# Mutational analysis of a minibinder against a response regulatory domain

The target was a response regulatory domain-containing protein from Enterobacteriaceae, of which the sequence used may be a single domain. The site was a largely hydrophobic helical surface with neighbouring loops, bordered by charged residues.

Target sequence: MINVLVVDDDAMVAELNSSFIGQVPGFHCVGTAATPQQAREFLFNSETPIYLVLLDIYMQQENGLDLLPELRQAQSSVEVIIISSAADAENIKTSLHYGVVDYLIKPFQFPRFEEALTGWRQKKSLMDNQHYYQ

Starting binder, a helical design of 80 residues: SHAERFEEYATMLESLLDLLERNPEASLEDLARRAFARLEELYEPVRDDPEMAALFEEVRRTYDFVMAAADAALRERARQ

This is the structural model for those sequences.
């Protein structure tokens, strides 16, 4: 099972995204975080492995993009899919710089959501196959 | 904006209703009921906008149909 963390300050949206994750074979939501600080607790202070984060970048007075450099500084292999209400060139540039898996513009339909998750699965499969050839 | 927020929720609920129709489960039905109640709240500030009213009516019709179908499917499972 691929463990996914949902980061979104809207509780209903987080629950909807958790349900959508459960509908993609091989994925499940292991938690939701309403703030970047709660996300840090899951990512850095929990023994539950997290492989993928769905990150809403506009939460109240905080910008969720600050998690990206923190993950890279920690040398974490956790991957990120960004969710945003607007396509902003600076946010897209920052996301590309830190190598996020995908960037979802709200509103989006379930097929686009599933496409973002399956993109992560392909990347992980390639990484696992590299170990067979060492 | 109120309209953008309403549209976001409407899109998510339509996706959930499609999943529920394909896979009737009590947990999805409960979530759809709660999500529709939230959509009604988000609709109030935009109900005088004809485009938003048309979207709400579309979602409401889908909700009514899918919920009735899901209830019937779940009752049938309970009898078996």
């Amino acid at each position: 099972m691929i463990n996914v963390l949902v980061v979104d300050d809207d509780a209903m949206v987080a629950e909807l995204n958790s349900s959508f994750i459960g509908q993609v074979p091989g994925f499940h939501c292991v938690g939701t975080a309403a703030t970047p600080q709660q996300a840090r607790e899951f990512l850095f202070n929990s023994e539950t492995p997290i492989y993928l984060v769905l990150l809403d970048i506009y939460m109240q007075q905080e910008n969720g993009l600050d998690l990206l450099p923190e993950l890279r500084q920690a040398q974490s292999s956790v991957e990120v899919i960004i969710i945003s209400s607007a396509a902003d060139a600076e946010n897209i540039k920052t996301s590309l710089h830190y190598g996020v898996v995908d960037y979802l513009i709200k509103p989006f339909q379930f097929p686009r959501f599933e496409e973002a998750l399956t993109g992560w699965r392909q990347k992980k499969s390639l990484m696992d196959n590299q170990h067979y050839y060492q | 904006s109120h309209a953008e927020r309403f549209e976001e929720y409407a899109t998510m609920l339509e996706s959930l209703l499609d999943l529920l129709e394909r896979n009737p489960e009590a947990s999805l039905e409960d979530l759809a009921r709660r999500a529709f109640a939230r959509l009604e709240e988000l609709y109030e500030p935009v109900r005088d906008d004809p485009e938003m009213a048309a979207l709400f009516e579309e979602v409401r019709r889908t909700y009514d149909f899918v919920m009735a179908a899901a209830d019937a499917a779940l009752r049938e499972r309970a009898r078996q």

Binder helix 1 lay across target V13, L16 and F20 and reached the target segment from K106 to F110, while helix 2 met target E15 and L16. All structures were computer models, and all effects on binding were predicted from them rather than measured. Below, residues belong to the binder unless marked as the target's.

## Trial 1. S15A/L19Y/N23Y

S15 rested on target F20 and hydrogen-bonded to the target F110 backbone, L19 packed against target F20, Q23 and F110, and N23 grazed target Q23. Once S15A/L19Y/N23Y was in the sequence, predicted affinity was far lower, and the starting design was retained. No reliable binding pose emerged. Crowding by the tyrosines was one possible cause, but the three effects could not be separated.

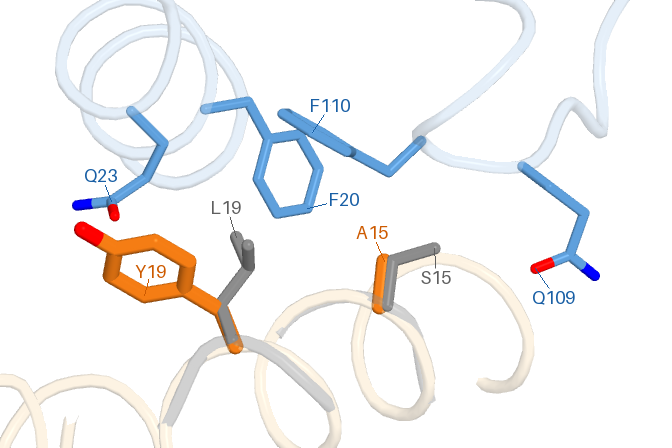
L19Y and S15A, laid onto the earlier design's pose, with old side chains in gray, new ones in orange and target F20, Q23, Q109 and F110 in blue. Each close-up shows one of several predicted models, with close polar atoms joined by dashes; the text follows the consensus of the predictions, so the two can differ.

## Trial 2. L19F/N23H

L19, against target F20, Q23 and F110, became phenylalanine, and loop residue N23, near target Q23, became histidine. When these mutations were put into the binder, predicted affinity fell sharply, and they were discarded. The binder could not be placed with confidence. S15 was intact this time, suggesting that an aromatic ring at position 19, the replacement of N23, or both were poorly tolerated.

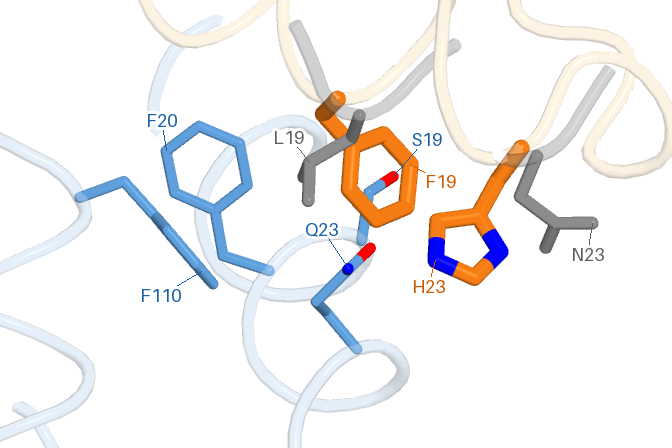
L19F and N23H with target S19, F20, Q23 and F110.

## Trial 3. L28G/A35L

On helix 2, L28 lightly touched target S19 and Q23, and A35 just reached target M12 and L16. L28G/A35L yielded a much looser binder in the prediction and was dropped. The bound arrangement was uncertain. Glycine may have destabilized the helix, or leucine may have needed more room than the alanine site offered.

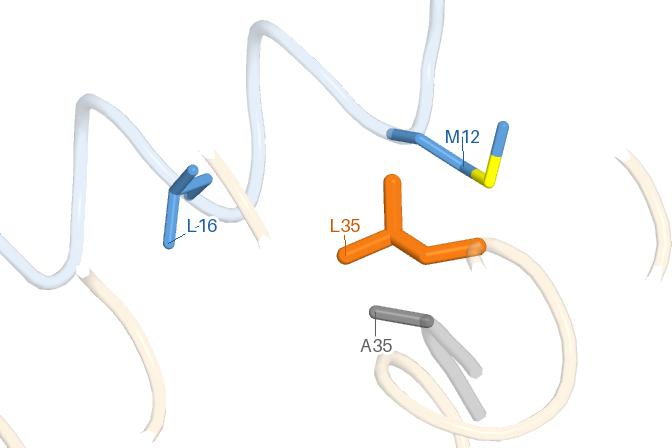
A35L with target M12 and L16.

## Trial 4. L19Q

L19, which contacted target F20, Q23 and F110, was changed alone to glutamine. Relative to the best design so far, L19Q seemed to leave modelled complex formation about the same, and leucine was kept. Q19 still lay against target F20 and Q23 but no longer against target F110, and S15 lost its hydrogen bond to that residue's backbone. A flexible polar side chain of similar size apparently sufficed here.

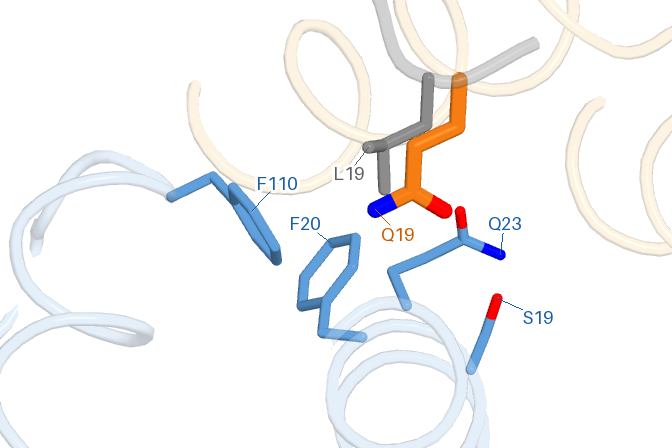
L19Q with target S19, F20, Q23 and F110.

## Trial 5. R5D/N23D/L31F

R5 formed a salt bridge with target D10, N23 brushed target Q23, and L31 packed against target E15 and L16. Introduced into this binder, R5D/N23D/L31F was a major setback for predicted binding and was not kept. No dependable pose was found. Aspartate at position 5 could have repelled target D10, and phenylalanine may have fitted poorly at 31, although no mutation was isolated.

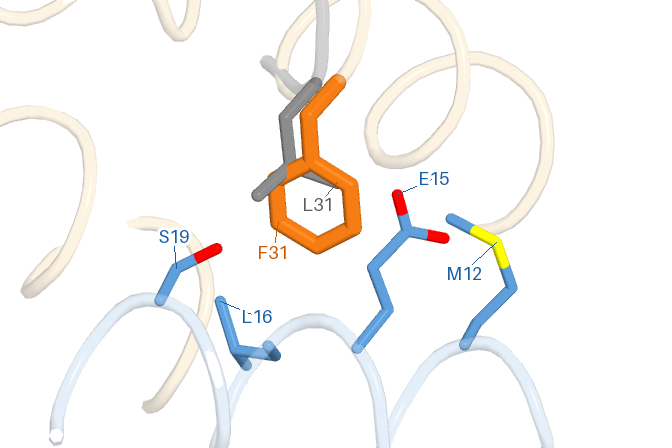
L31F with target M12, E15, L16 and S19.

## Trial 6. E8G/S15Q

E8 lay against target K106 in a salt bridge, while S15 met target F20 and the target F110 backbone. With E8G/S15Q in the sequence, computed affinity was much lower, and the pair was rejected. The model did not settle on a complex. Glycine removed a charge and may have loosened helix 1, while glutamine may have been too long for the serine's place.

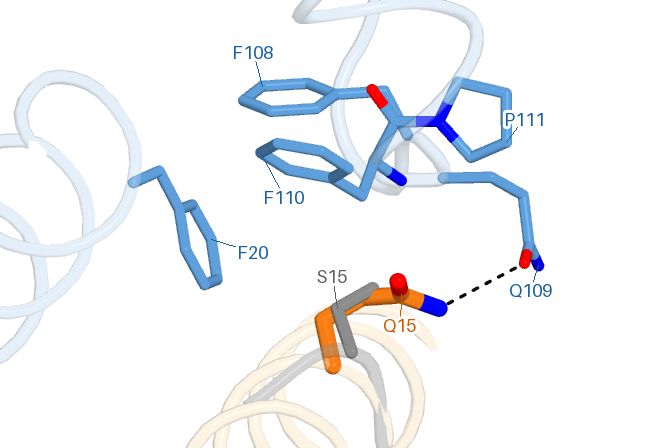
S15Q with target F20, F108, Q109, F110 and P111.

## Trial 7. E8K/L16D

E8 paired with target K106, and binder L16 sat on target L16 and F20. When E8K/L16D was introduced, predicted affinity dropped steeply, and the starting design stood. No trustworthy pose was available, but both changes looked chemically unfavorable: lysine would face another positive charge, and aspartate would bring a charge onto a hydrophobic patch.

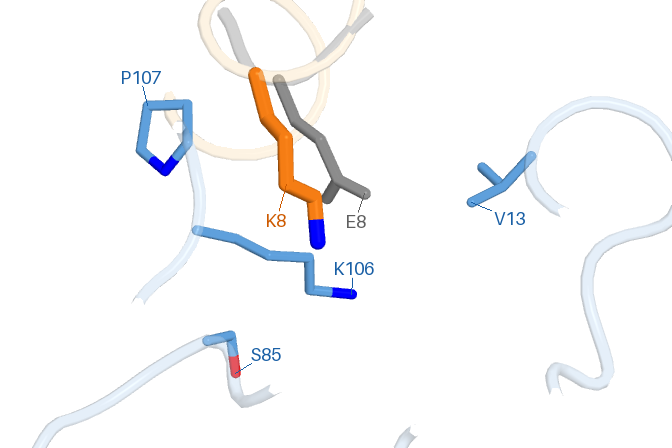
E8K, laid onto the earlier design's pose, with target V13, S85, K106 and P107.

## Trial 8. A35R

A35 made only glancing contact with target M12 and L16. Applied alone, A35R yielded a binder predicted to be far looser, and alanine was retained. The variant had no well-defined pose. Together with trial 3, this suggested that position 35 needed a small side chain despite its sparse contact.

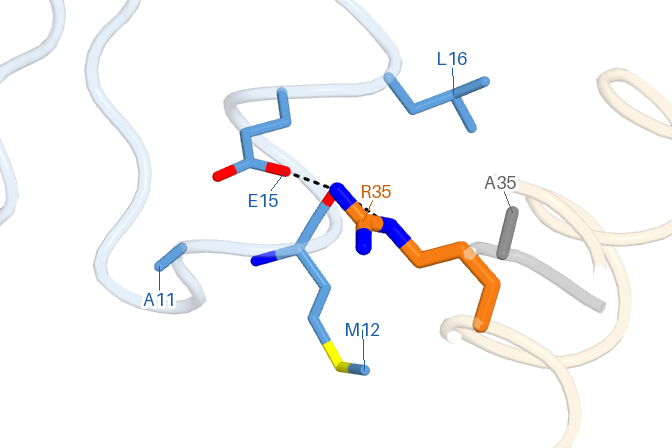
A35R with target A11, M12, E15 and L16.

## Trial 9. L31M

L31 rested against target E15 and L16. Relative to the best design so far, L31M seemed to disfavor complex formation in the model and was set aside. M31 reached the same target residues, and R5 gained packing against target D10, so the contacts did not explain the decline. The branched, less flexible leucine may simply have fitted better.

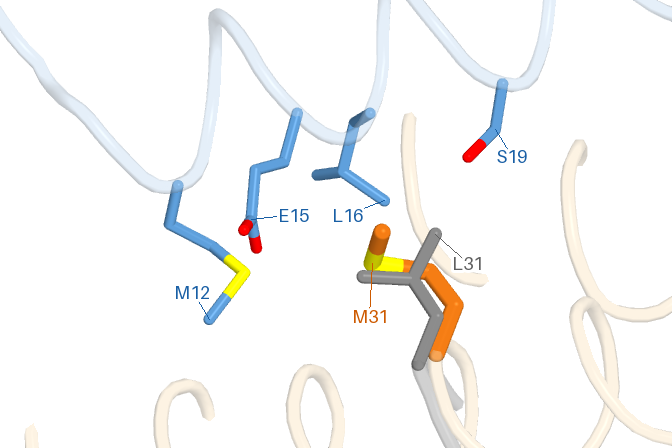
L31M with target M12, E15, L16 and S19.

## Trial 10. S27A

S27, on helix 2, had no persistent contact with the target. Introduced into this binder, S27A was an improvement for predicted binding and was carried forward. A27 also lacked a lasting contact, so any benefit was presumably indirect. Alanine favors helices more than serine does and may have steadied the segment bearing L31 and R34.

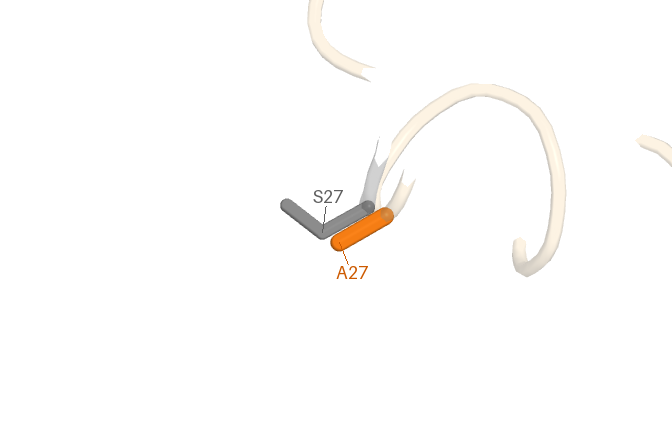
S27A, with no target residue close enough to be drawn.

## Trial 11. R38K/F65T

Neither R38 on helix 2 nor F65 on helix 3 engaged the target consistently. Once R38K/F65T was in the sequence, predicted affinity was higher, and both mutations joined S27A in the best design so far. The new residues made no stable target contacts either. The interface therefore offered no explanation, and neither mutation could be credited alone.

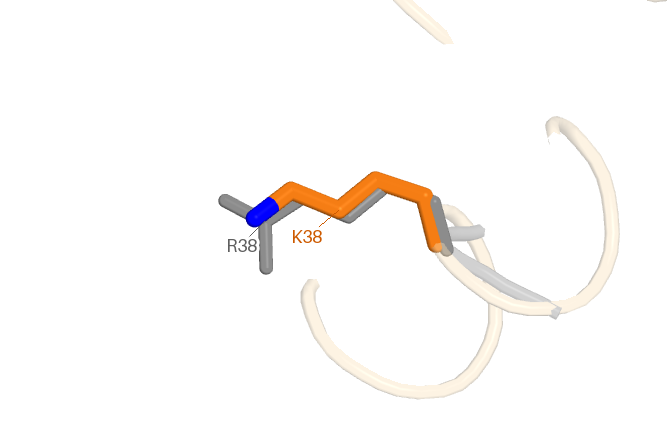
R38K, with no target residue near enough to be shown.

## Trial 12. S15N

S15 now packed against target F20 and F110 and hydrogen-bonded to the latter's backbone. When S15N was put into the binder, computed affinity fell, and serine was kept. N15 preserved those contacts, added packing against target Q109 and hydrogen-bonded to the target F108 backbone, but T11 lost its packing against target F108 and Q109. The larger residue may have gained its contacts at its neighbour's expense.

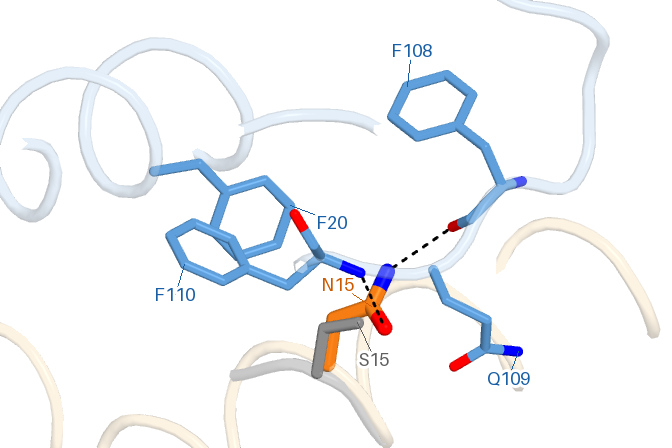
S15N with target F20, F108, Q109 and F110.

## Trial 13. E8Q/L28W

E8 held the salt bridge to target K106, and L28 skimmed target S19 and Q23. E8Q/L28W yielded a binder predicted to be roughly equivalent to the best design so far and was not adopted. Q8 only grazed target V13, K106 and P107, whereas W28 packed against target Q23. The new packing may have offset the lost salt bridge, or neither may have mattered much.

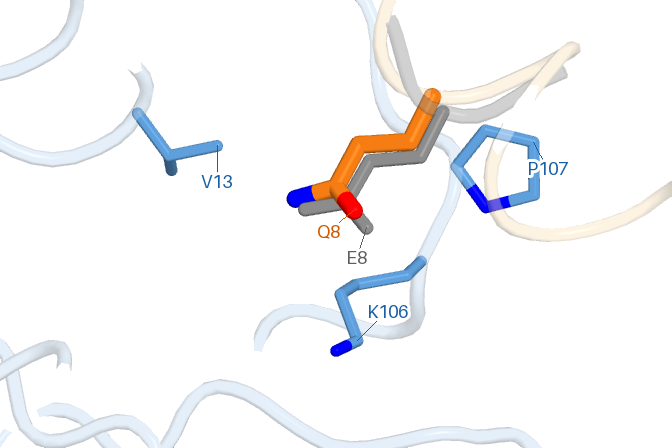
E8Q with target V13, K106 and P107.

## Trial 14. T11V/D18G/L28K

T11 lay against target P107, F108 and Q109, D18 had no regular target partner, and L28 just reached target S19 and Q23. Relative to the best design so far, T11V/D18G/L28K seemed to leave predicted complex formation unaffected and was not carried forward. V11 kept target P107 and Q109 but lost target F108, and K28 leaned on target Q23. Valine's resemblance to threonine in shape probably preserved most of the fit.

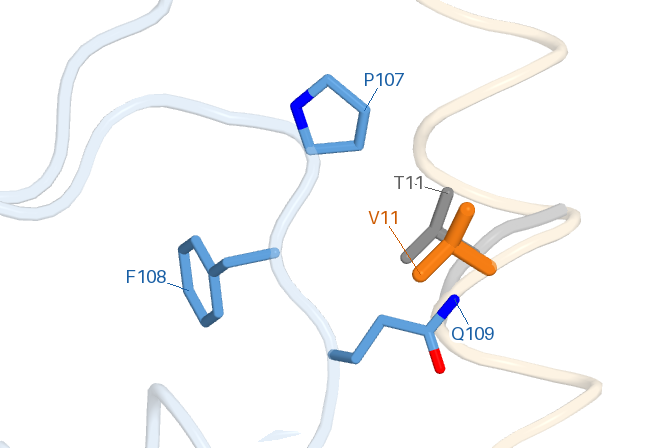
T11V with target P107, F108 and Q109.

## Trial 15. R34F

R34, on helix 2, formed a salt bridge with target E15. Introduced alone, R34F was a large setback for predicted binding and was rejected. The complex could not be modelled with confidence. Phenylalanine cannot pair with a carboxylate as arginine does, so loss of the salt bridge was a likely cause.

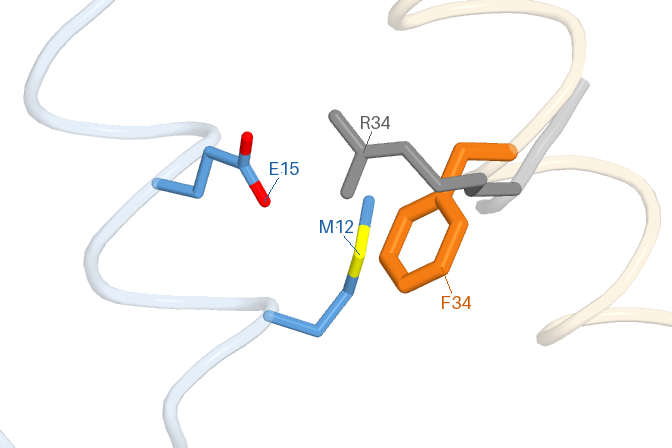
R34F with target M12 and E15.

## Trial 16. A3R/E7K/L28M

A3 had no lasting target contact, E7 brushed target P107, and L28 lightly touched target S19 and Q23. With A3R/E7K/L28M in the sequence, expected affinity was higher, and all three were carried forward. M28 packed against target Q23, while R3 and K7 remained as peripheral as their predecessors. Similar packing had brought no net gain in trials 13 and 14, so the added positive charge may also have helped against this acidic target.

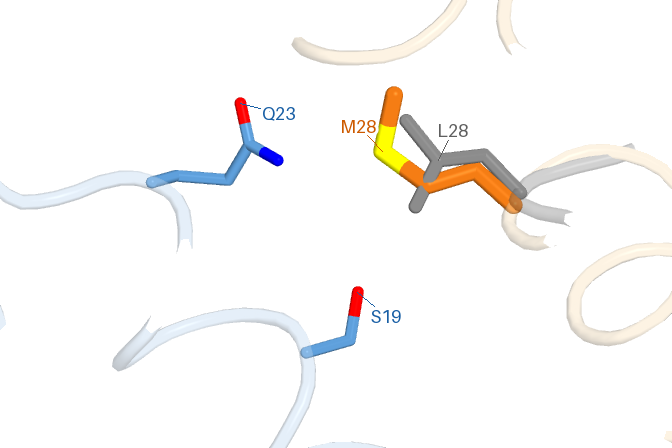
L28M with target S19 and Q23.

## Trial 17. S15N/D18G/A68P

S15 contacted target F20 and F110, whereas D18 on helix 1 and A68 on helix 3 had no consistent target partners. When S15N/D18G/A68P was introduced, predicted affinity roughly held, and the best design so far was unchanged. The gains at N15 and losses at T11 repeated those of trial 12, and K38 newly packed against target M12. That contact may have compensated for asparagine, although the background sequence also differed.

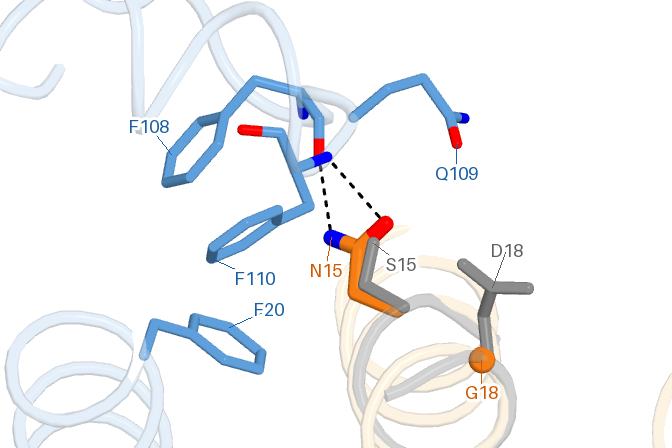
S15N and D18G with target F20, F108, Q109 and F110.

## Trial 18. S15N/M28K

S15 sat against target F20 and F110, and M28 against target Q23. Applied to this design, S15N/M28K yielded a looser binder in the model and was dropped. N15 again bonded to the backbone of target F108 and F110 while T11 lost target F108 and Q109, and K28 only skimmed target S19 and Q23. Reduced packing at either location could have contributed.

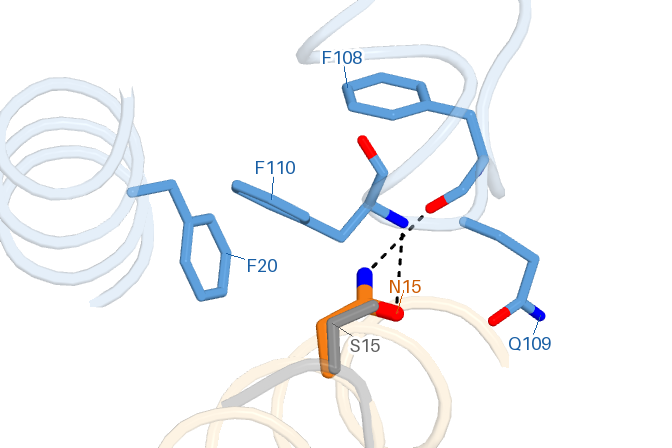
S15N with target F20, F108, Q109 and F110.

## Trial 19. R5Y/K7A/R34Q

R5 and R34 formed salt bridges with target D10 and E15, respectively, and K7 grazed target P107. Introduced into this binder, R5Y/K7A/R34Q was a setback for predicted binding and was not kept. Y5 hydrogen-bonded to target D10, A7 had no persistent contact, and Q34 merely brushed target M12. Neutral polar groups probably substituted poorly for the charge pairs, though the mutations were not tested separately.

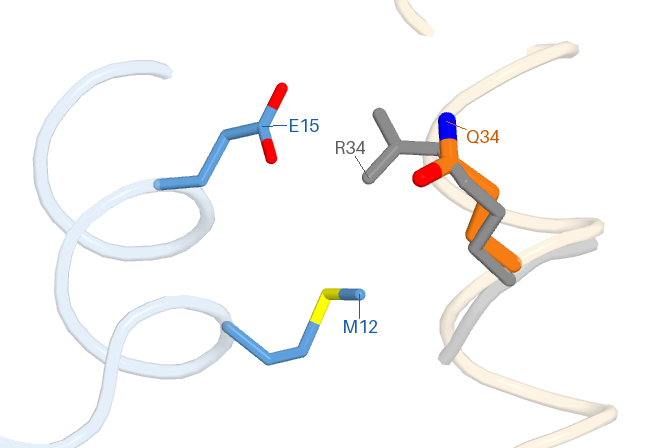
R34Q with target M12 and E15.

## Final design and preferences of the target

The best design overall came from trial 16 and carried A3R/E7K/S27A/L28M/R38K/F65T. It was predicted to bind far better than the starting design, and its interface was modelled with confidence.

Final sequence: SHRERFKEYATMLESLLDLLERNPEAAMEDLARRAFAKLEELYEPVRDDPEMAALFEEVRRTYDTVMAAADAALRERARQ

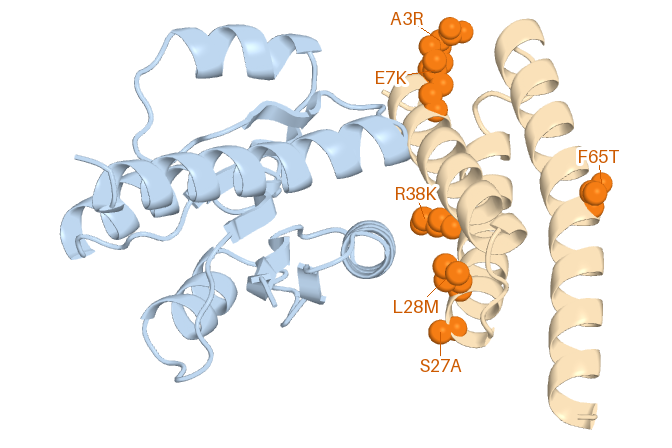
The whole final complex, with the target in pale blue, the binder in pale orange and side chains that differ from the start as orange spheres.

The predictions favored an aliphatic centre. Binder M12, L16 and L19 covered target F20, with M12 also reaching target V13 and L16, and L31 lay on target E15 and L16, where methionine did worse. Y9 hydrogen-bonded to target D10 and packed against target M12 and V13, though neither it nor binder M12 was varied. Along target P107 to F110, compact residues were favored: threonine or perhaps valine at 11, and serine at 15, where the extra contacts of asparagine never brought a gain.

Around this centre, the predictions favored complementary charges, with R5 facing target D10 and R34 facing target E15. E8 paired with target K106 but also lay near the like-charged target D56, and glutamine was tolerated there alongside L28W. Every predicted improvement left these positions intact and changed peripheral ones: alanine at 27, K38 with T65, and M28 with positive charges at 3 and 7.

The predictions argued most directly against a large residue at 35 and phenylalanine at 34. Aromatics at 19 or 31, replacement of N23, aspartate at 16, charge reversal at 5 or 8, and glycine at 8 or 28 also appeared best avoided, although each was seen only in combination with other mutations.